# Substitutions in a nanobody against a bacterial DUF493 protein

The target is a bacterial DUF493 domain-containing protein: MSPSGKEETPLEFPLECHFRIIAEDLQNMHFVIETVLMELGVHDPLEQSNTSAKGKYISFSVSTSVESLDKLNKIDKELRLIQGVKMVL

The starting nanobody, numbered sequentially along its chain, is: QVQLQESGGGLVQAGGSLRLSCAASGSIFNIVESGWYRQAPGKLRELVAAIYGQGSTEYADSVKGRFTISRDNAKNTVYLQMNSLKAEDTAVYYCNADAYEDGEFVDYWGQGTQVTVSS

Folding the sequences together gives this model.
Amino acid sequence: MSPSGKEETPLEFPLECHFRIIAEDLQNMHFVIETVLMELGVHDPLEQSNTSAKGKYISFSVSTSVESLDKLNKIDKELRLIQGVKMVL
Amino acid sequence: QVQLQESGGGLVQAGGSLRLSCAASGSIFNIVESGWYRQAPGKLRELVAAIYGQGSTEYADSVKGRFTISRDNAKNTVYLQMNSLKAEDTAVYYCNADAYEDGEFVDYWGQGTQVTVSS
Repeated sequence: MSPSGKEETPLEFPLECHFRIIAEDLQNMHFVIETVLMELGVHDPLEQSNTSAKGKYISFSVSTSVESLDKLNKIDKELRLIQGVKMVL
Repeated sequence: QVQLQESGGGLVQAGGSLRLSCAASGSIFNIVESGWYRQAPGKLRELVAAIYGQGSTEYADSVKGRFTISRDNAKNTVYLQMNSLKAEDTAVYYCNADAYEDGEFVDYWGQGTQVTVSS
């Protein structure tokens, strides 16, 4: 979990968070992740970046403003539950 | 940073077996893919076998049925069991790991271990 907030200060909401999602490069993975995000109320664009050297994993990212710690944890948890997702940072 | 150490290479007669080991240390939880490559003199480095985070494996056609890649998570070690060795398997074998670090996928390589198959 990698929120954009500072670790030296108390968390203040709304907080801008940046999520990085490392997933298997399966068909429709972008669509699946985006659908889960939309169901969580995250409508910010999901961007695809690079792939691993053997091409089996791909990195996605999204930046979004979250209203509470509960929401931040919910997003992280739901992303980690997606079949094919290995890491959420 | 990830460090990879190969062992288990050597001289073996055709038809024989060897097991290569690749022990990983450092930022090992960042590793998402592992594999073995080989390079014979005058040839390009080629993938021999790969093992992925979900446990699936891939093999070069030339080694299918003879080589098996496996992983021992408790020891952070990836193995290549090589059976029914042939002269054409003679090469330097390199362990490889792909890790996700600082927003990018990064390759790590061992220094290589020589496998020589004699007739």

All structures and outcomes here are computed predictions that no experiment has checked.

## E104T

What happens when E104T puts a small, neutral threonine in the binder's CDR3? The candidate ranks lower than the starting design. E104 only grazes the target's N50, yet with threonine the binder cannot be placed reliably. So faint a contact does not explain the loss.

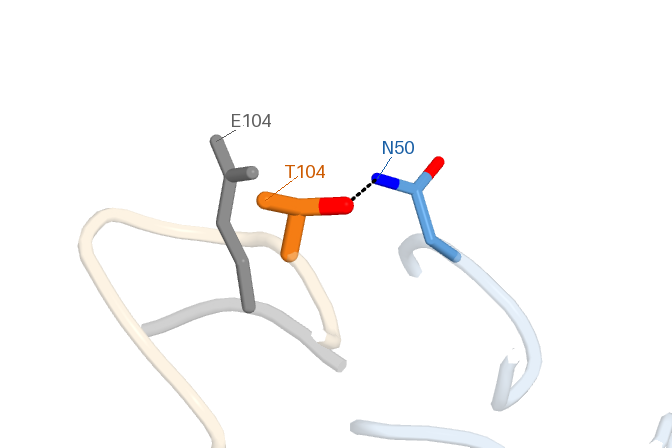
E104T beside the target's N50, with the old side chain gray, the new one orange and target residues blue. Here and below, any dashes link polar atoms that lie close in one sampled model; some don't hold up in repeat predictions, and the text doesn't count them.

## F105Y

Is there room for a hydroxyl on the neighboring ring, as in F105Y? This candidate also ranks lower. F105 nestles among the target's I22, N50, T51, S52, Y57, I58 and S59, whereas tyrosine leaves the pose uncertain. The site may lack the space or a partner for the added group.

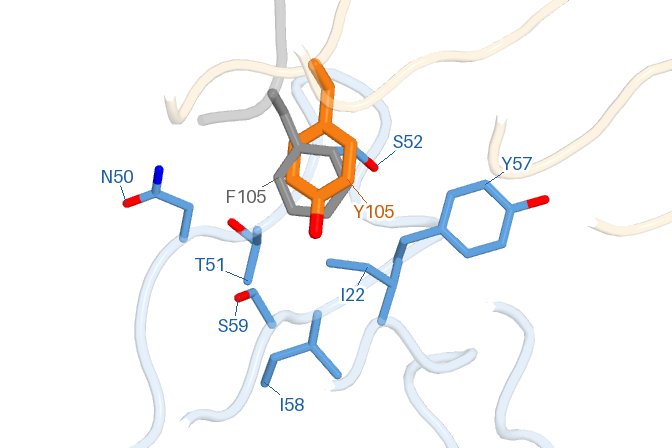
F105Y with the target's I22, N50 to S52 and Y57 to S59.

## E33M/N96F

How do hydrophobic side chains fare in CDR1 and CDR3, with E33M/N96F? The pair ranks lower. E33 hydrogen-bonds to the target's S52 and rests against its K54 and Y57, while N96 hydrogen-bonds to that same lysine. The variant has no dependable pose. Losing polar partners is a plausible cause, but neither substitution can be singled out.

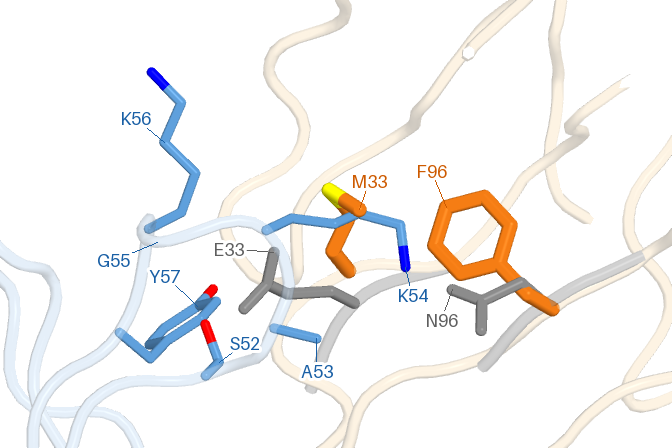
E33M/N96F laid onto the earlier design's pose, with the target's S52 to Y57.

## S34M

What does a longer, nonpolar side chain do in CDR1, with S34M? It ranks higher and becomes the current lead. S34 just brushes the target's K54, and methionine makes no lasting target contact, although the binder's Y52 now leans on the target's K86. The benefit may be indirect, perhaps through how the loops sit; the contacts leave this open.

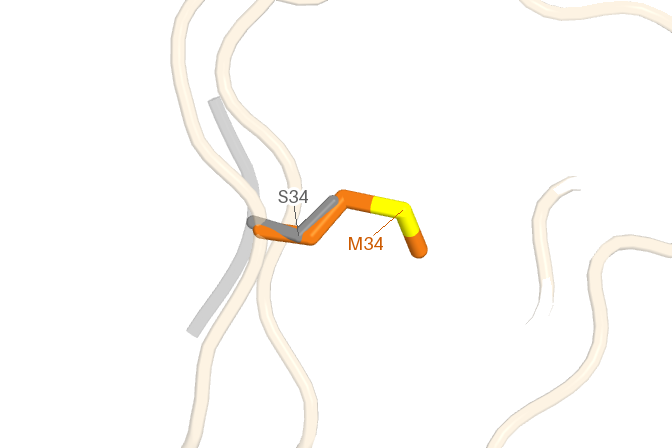
S34M, with the old binder laid onto the new pose and no target residue near enough to draw.

## Y52D

Should CDR2 trade a ring for a short acid, through Y52D? The candidate ranks higher and takes over as the current lead. Tyrosine lies against the target's K86; aspartate keeps that contact and adds a salt bridge. The binder's Q54 gains a hydrogen bond to K86, and its E33 and E58 engage the target's K56, the latter by a salt bridge. These gains seem to outweigh both the like charge of the target's nearby E24 and a lost contact between binder N30 and target L89.

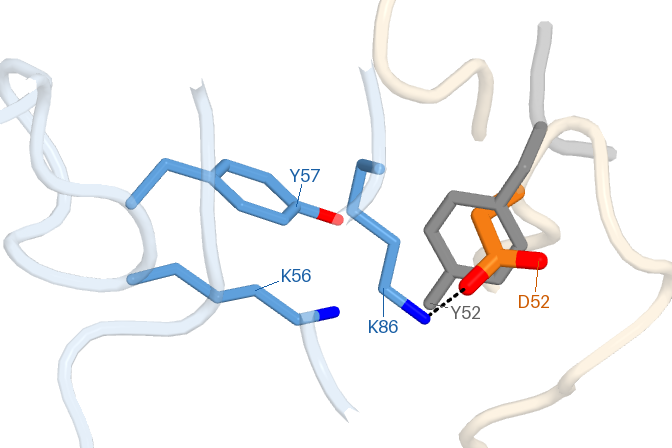
Y52D with the target's K56, Y57 and K86.

## F105I

Can a branched aliphatic side chain stand in for the CDR3 ring, in F105I? It ranks far lower than the current lead. Isoleucine still meets the target's I22, T51, S52 and Y57, and forms a backbone hydrogen bond with T51, but misses N50, I58 and S59. The binder's Y100 also loses its packing on S59. Hydrophobicity alone appears insufficient without the ring's breadth.

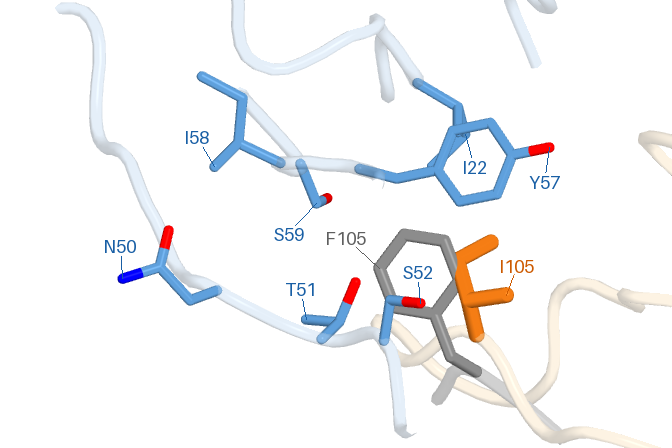
F105I with the target's I22, N50 to S52 and Y57 to S59.

## G53N/D98E

What comes of G53N/D98E, which adds an amide to CDR2 and lengthens an acid in CDR3? Together they rank higher, and both pass into the current lead. G53 has no steady partner here, whereas N53 hydrogen-bonds to the backbone of the target's K86. D98 hardly reaches the target's K54 and Y57; E98 forms a salt bridge with K54, lies against Y57 and hydrogen-bonds to S52. Either could contribute, and the gain comes despite binder V32 losing target I22 and binder Y100 losing target L89.

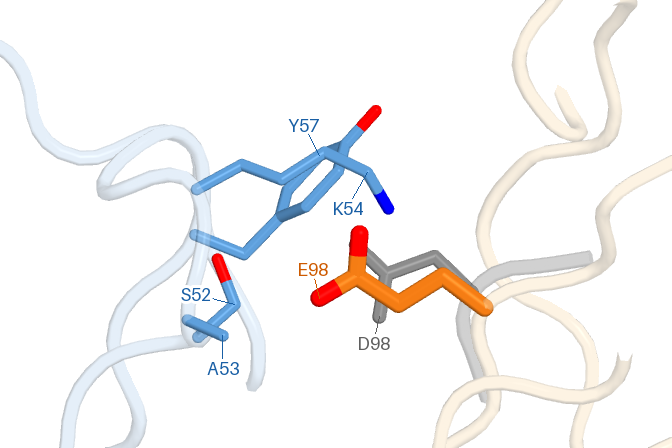
D98E with the target's S52, A53, K54 and Y57.

## D52E

What about lengthening the CDR2 acid in the same way, with D52E? This ranks lower. Glutamate keeps the salt bridge to the target's K86, remains near its E24 and adds a hydrogen bond to its Y57. However, the binder's V32 and N53 both lose their hold on K86. The extra length probably unsettles these neighbors.

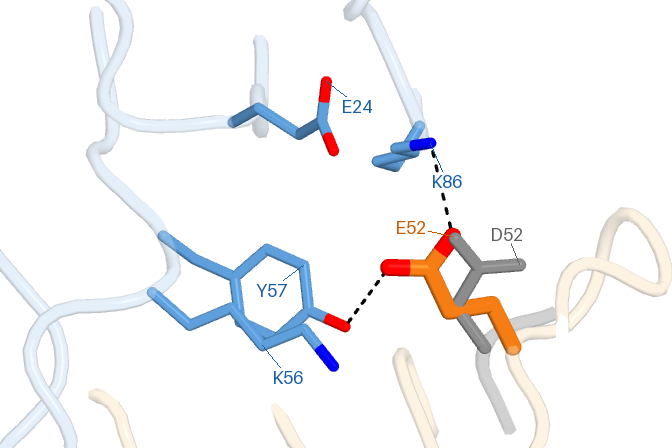
D52E with the target's E24, K56, Y57 and K86.

## D52I

And if D52I removes the charge from that CDR2 position? The candidate ranks far lower, and its placement becomes uncertain. Isoleucine would relieve repulsion from the target's E24, but cannot form aspartate's salt bridge with K86. The attraction seems to matter more.

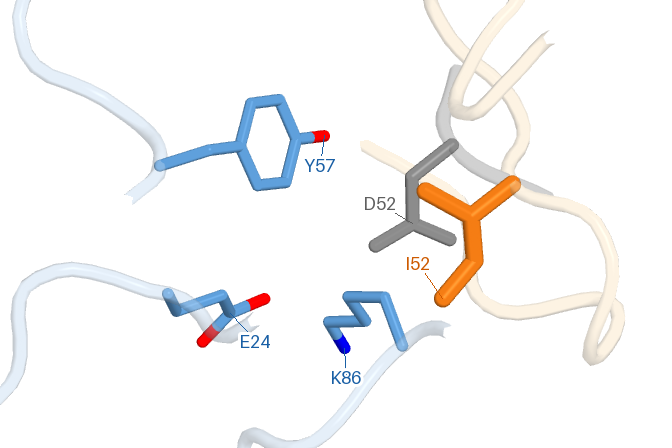
D52I with the target's E24, Y57 and K86.

## Y100L

How does leucine serve in place of CDR3's tyrosine, in Y100L? It ranks far lower. Both side chains rest against the target's R20 and I22, but only tyrosine also touches and hydrogen-bonds to S59. Its reach and hydroxyl probably suit this partly polar patch, though this substitution cannot separate the two.

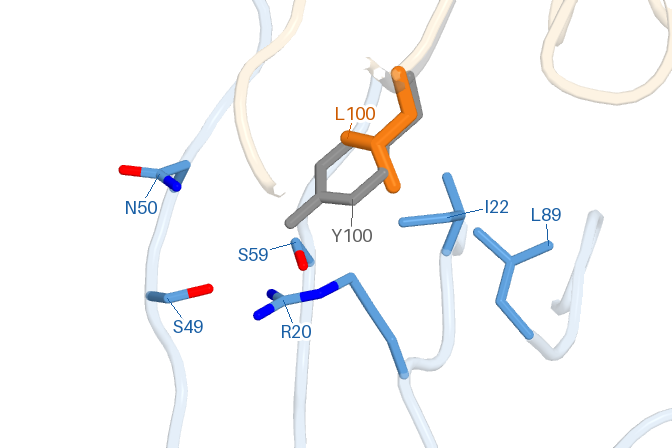
Y100L with the target's R20, I22, S49, N50, S59 and L89.

## N53L

Does it matter if N53L swaps CDR2's asparagine for a nonpolar residue of similar size? It does: the candidate ranks far lower. Leucine finds the target's M87 but gives up the hydrogen bond to the K86 backbone, and the binder's Q54 loses its bond to the target's V85 backbone. This stretch of main chain apparently favors polar partners.

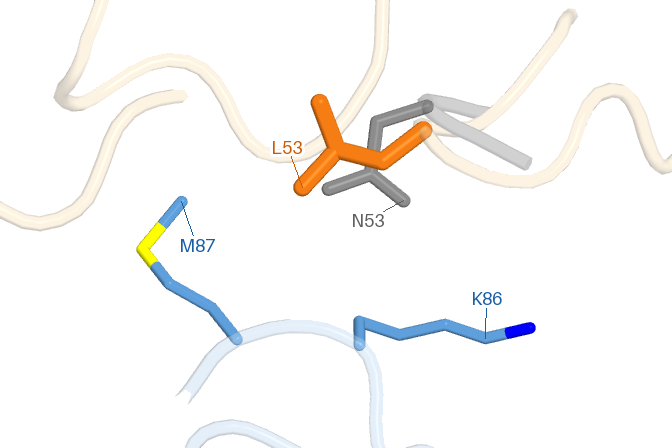
N53L with the target's K86 and M87.

## E98W

What follows when E98W brings a large aromatic group into CDR3? The design ranks far lower and has no trustworthy pose. E98 pairs with the target's K54, hydrogen-bonds to its S52 and lies along its Y57. Tryptophan cannot supply the charge, and its bulk may crowd the site.

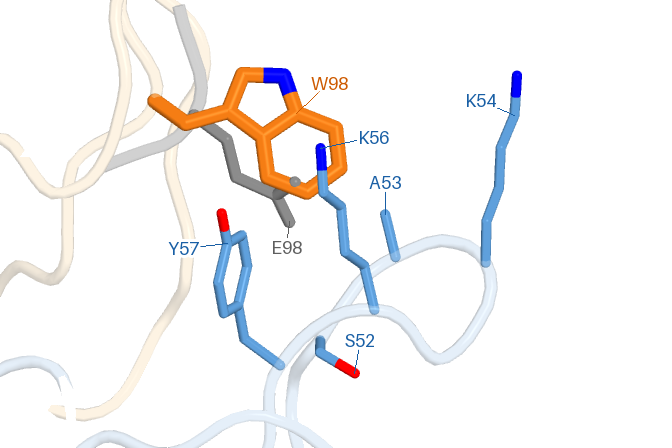
E98W with the target's S52, A53, K54, K56 and Y57.

## V32I/N53G

How does V32I/N53G fare, enlarging a CDR1 side chain while restoring glycine in CDR2? It ranks about level with the current lead, which stays. I32 keeps valine's contacts with the target's Y57 and K86 and also reaches I22. Glycine forfeits the hydrogen bond to the K86 backbone, and the binder's Q54 stops packing against that lysine. A gain and a loss may cancel, but this pair alone cannot show it.

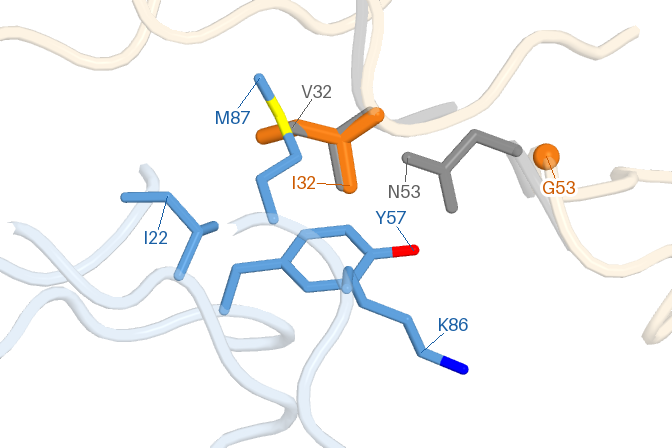
V32I/N53G with the target's I22, Y57, K86 and M87.

## Q54W

What does tryptophan do at CDR2's glutamine, in Q54W? This candidate ranks far lower. Q54 hydrogen-bonds to the target's K86 and to the backbone of its V85, whereas tryptophan merely leans on K86. The binder's V32 and N53 lose their K86 contacts too, suggesting that the ring disrupts the surrounding network.

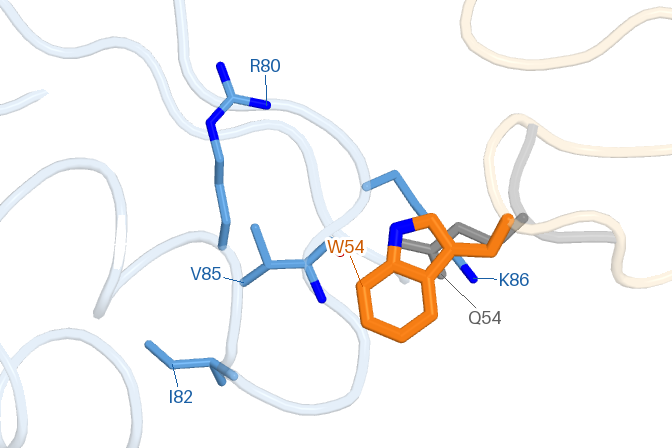
Q54W with the target's R80, I82, V85 and K86.

## E33V

Can CDR1 exchange its acid for a small hydrophobic residue, with E33V? The result ranks far lower. In the current lead, E33 forms a salt bridge with the target's K56 and a hydrogen bond with its Y57, lying against both. Valine retains only the nonpolar contact with Y57. As with the earlier methionine variant, lost polar interactions are a likely cause.

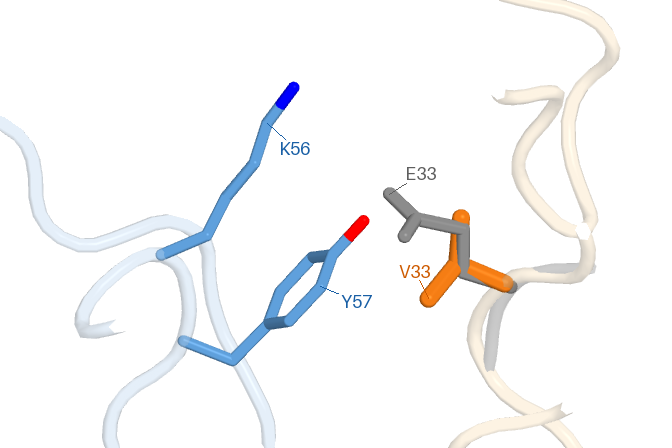
E33V with the target's K56 and Y57.

## D52Q/E98W

What if D52Q/E98W replaces acids in both CDR2 and CDR3? The combination ranks far lower, with no reliable placement. Neither new residue can form the salt bridges that D52 and E98 make to the target's K86 and K54. E98W already fares badly alone, so glutamine's share is unknown.

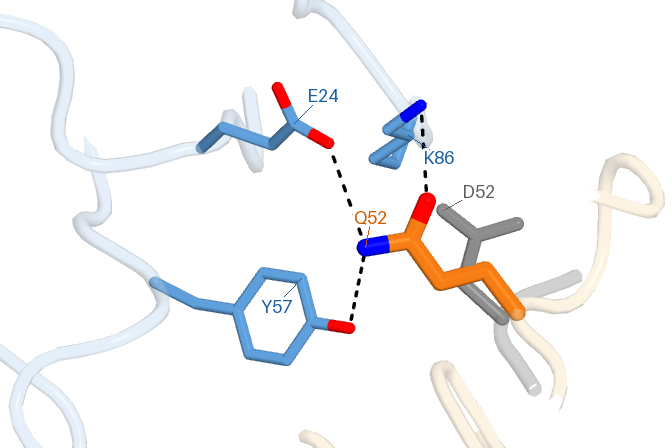
D52Q with the target's E24, Y57 and K86.

## N30Q

What changes when N30Q lengthens an amide in CDR1? The ranking holds roughly steady, and the current lead keeps N30. Either side chain only skims the target's M87, so the position seems peripheral. The binder's Y100 regains contact with the target's L89, without evident benefit.

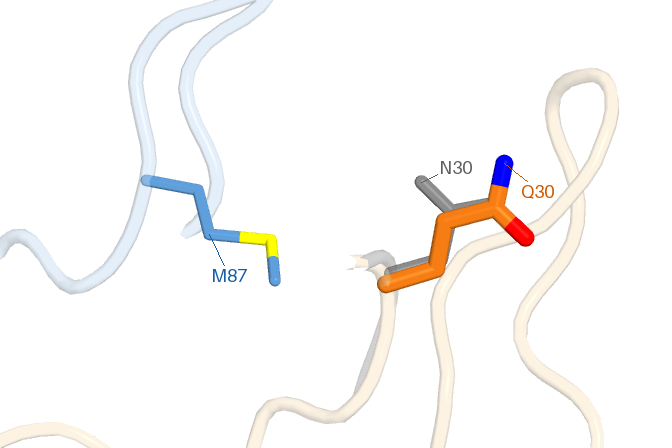
N30Q with the target's M87.

## V32I

How does V32I do in CDR1 on its own? It ranks higher and becomes the current lead. The added carbon reaches the target's hydrophobic I22 while contacts with Y57 and K86 persist, and the binder's Y100 again meets the target's L89. Fuller packing is the likely reason. Since V32I/N53G only draws level, the comparison also suggests that N53 makes its own contribution.

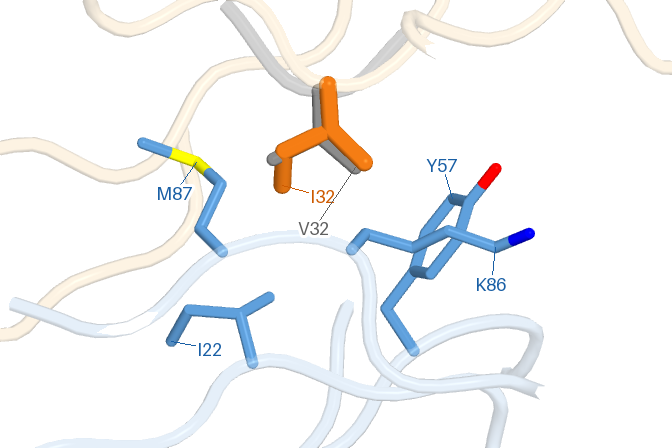
V32I with the target's I22, Y57, K86 and M87.

## F105T

What does a small polar residue make of the phenylalanine's place in CDR3, with F105T? It ranks far lower. Threonine hydrogen-bonds to the backbone of the target's A53 but abandons the ring's broad packing, including that on I22 and Y57. The binder's G103 also loses its backbone bond to the target's N50. Alongside tyrosine and isoleucine, this points to a site that prefers a plain phenyl ring.

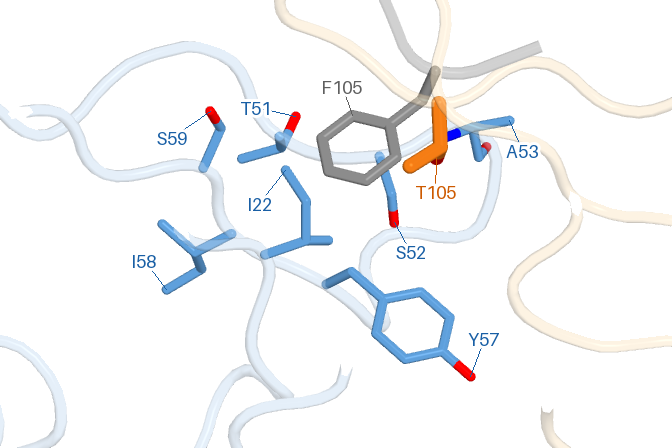
F105T with the target's I22, T51 to A53 and Y57 to S59.

## The resulting design

The best design overall carries V32I/S34M/Y52D/G53N/D98E. It ranks far higher than the start, and its interface is predicted with confidence.

Its sequence is: QVQLQESGGGLVQAGGSLRLSCAASGSIFNIIEMGWYRQAPGKLRELVAAIDNQGSTEYADSVKGRFTISRDNAKNTVYLQMNSLKAEDTAVYYCNAEAYEDGEFVDYWGQGTQVTVSS

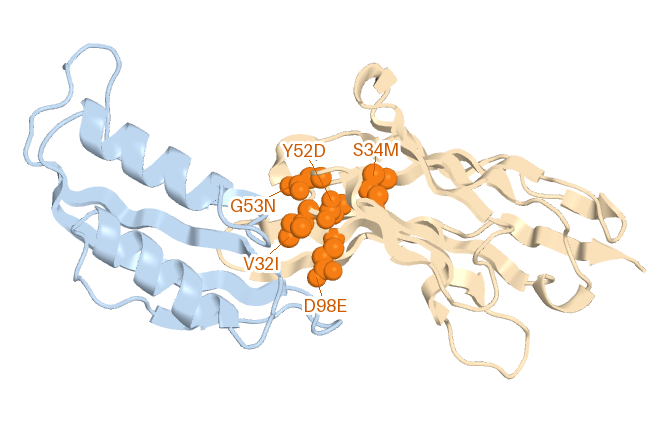
The final complex, with the target pale blue, the binder pale orange and side chains that differ from the start as orange spheres.

## What this target wants from a binder

The predictions favor close packing on the target's strands around I22 and Y57. The binder supplies it with phenylalanine at 105, isoleucine at 32 and tyrosine at 100, which in the final model also hydrogen-bonds to the target's R20.

They also favor acids of suitable length facing the target's loop lysines. The binder's short D52 pairs with target K86, its E33 and E58 with K56, and its E98 and D107 with K54. Amides at binder positions 53 and 54 hydrogen-bond to the target's backbone at K86 and V85. The binder's M34 and E104 are worth keeping, though their contacts do not explain why.

The models argue against replacing the binder's polar residues at 33, 52, 53, 54 and 98 with hydrophobic ones, lengthening the acid at 52, or giving up the ring at 100. At 105, they disfavor both smaller side chains and an added hydroxyl.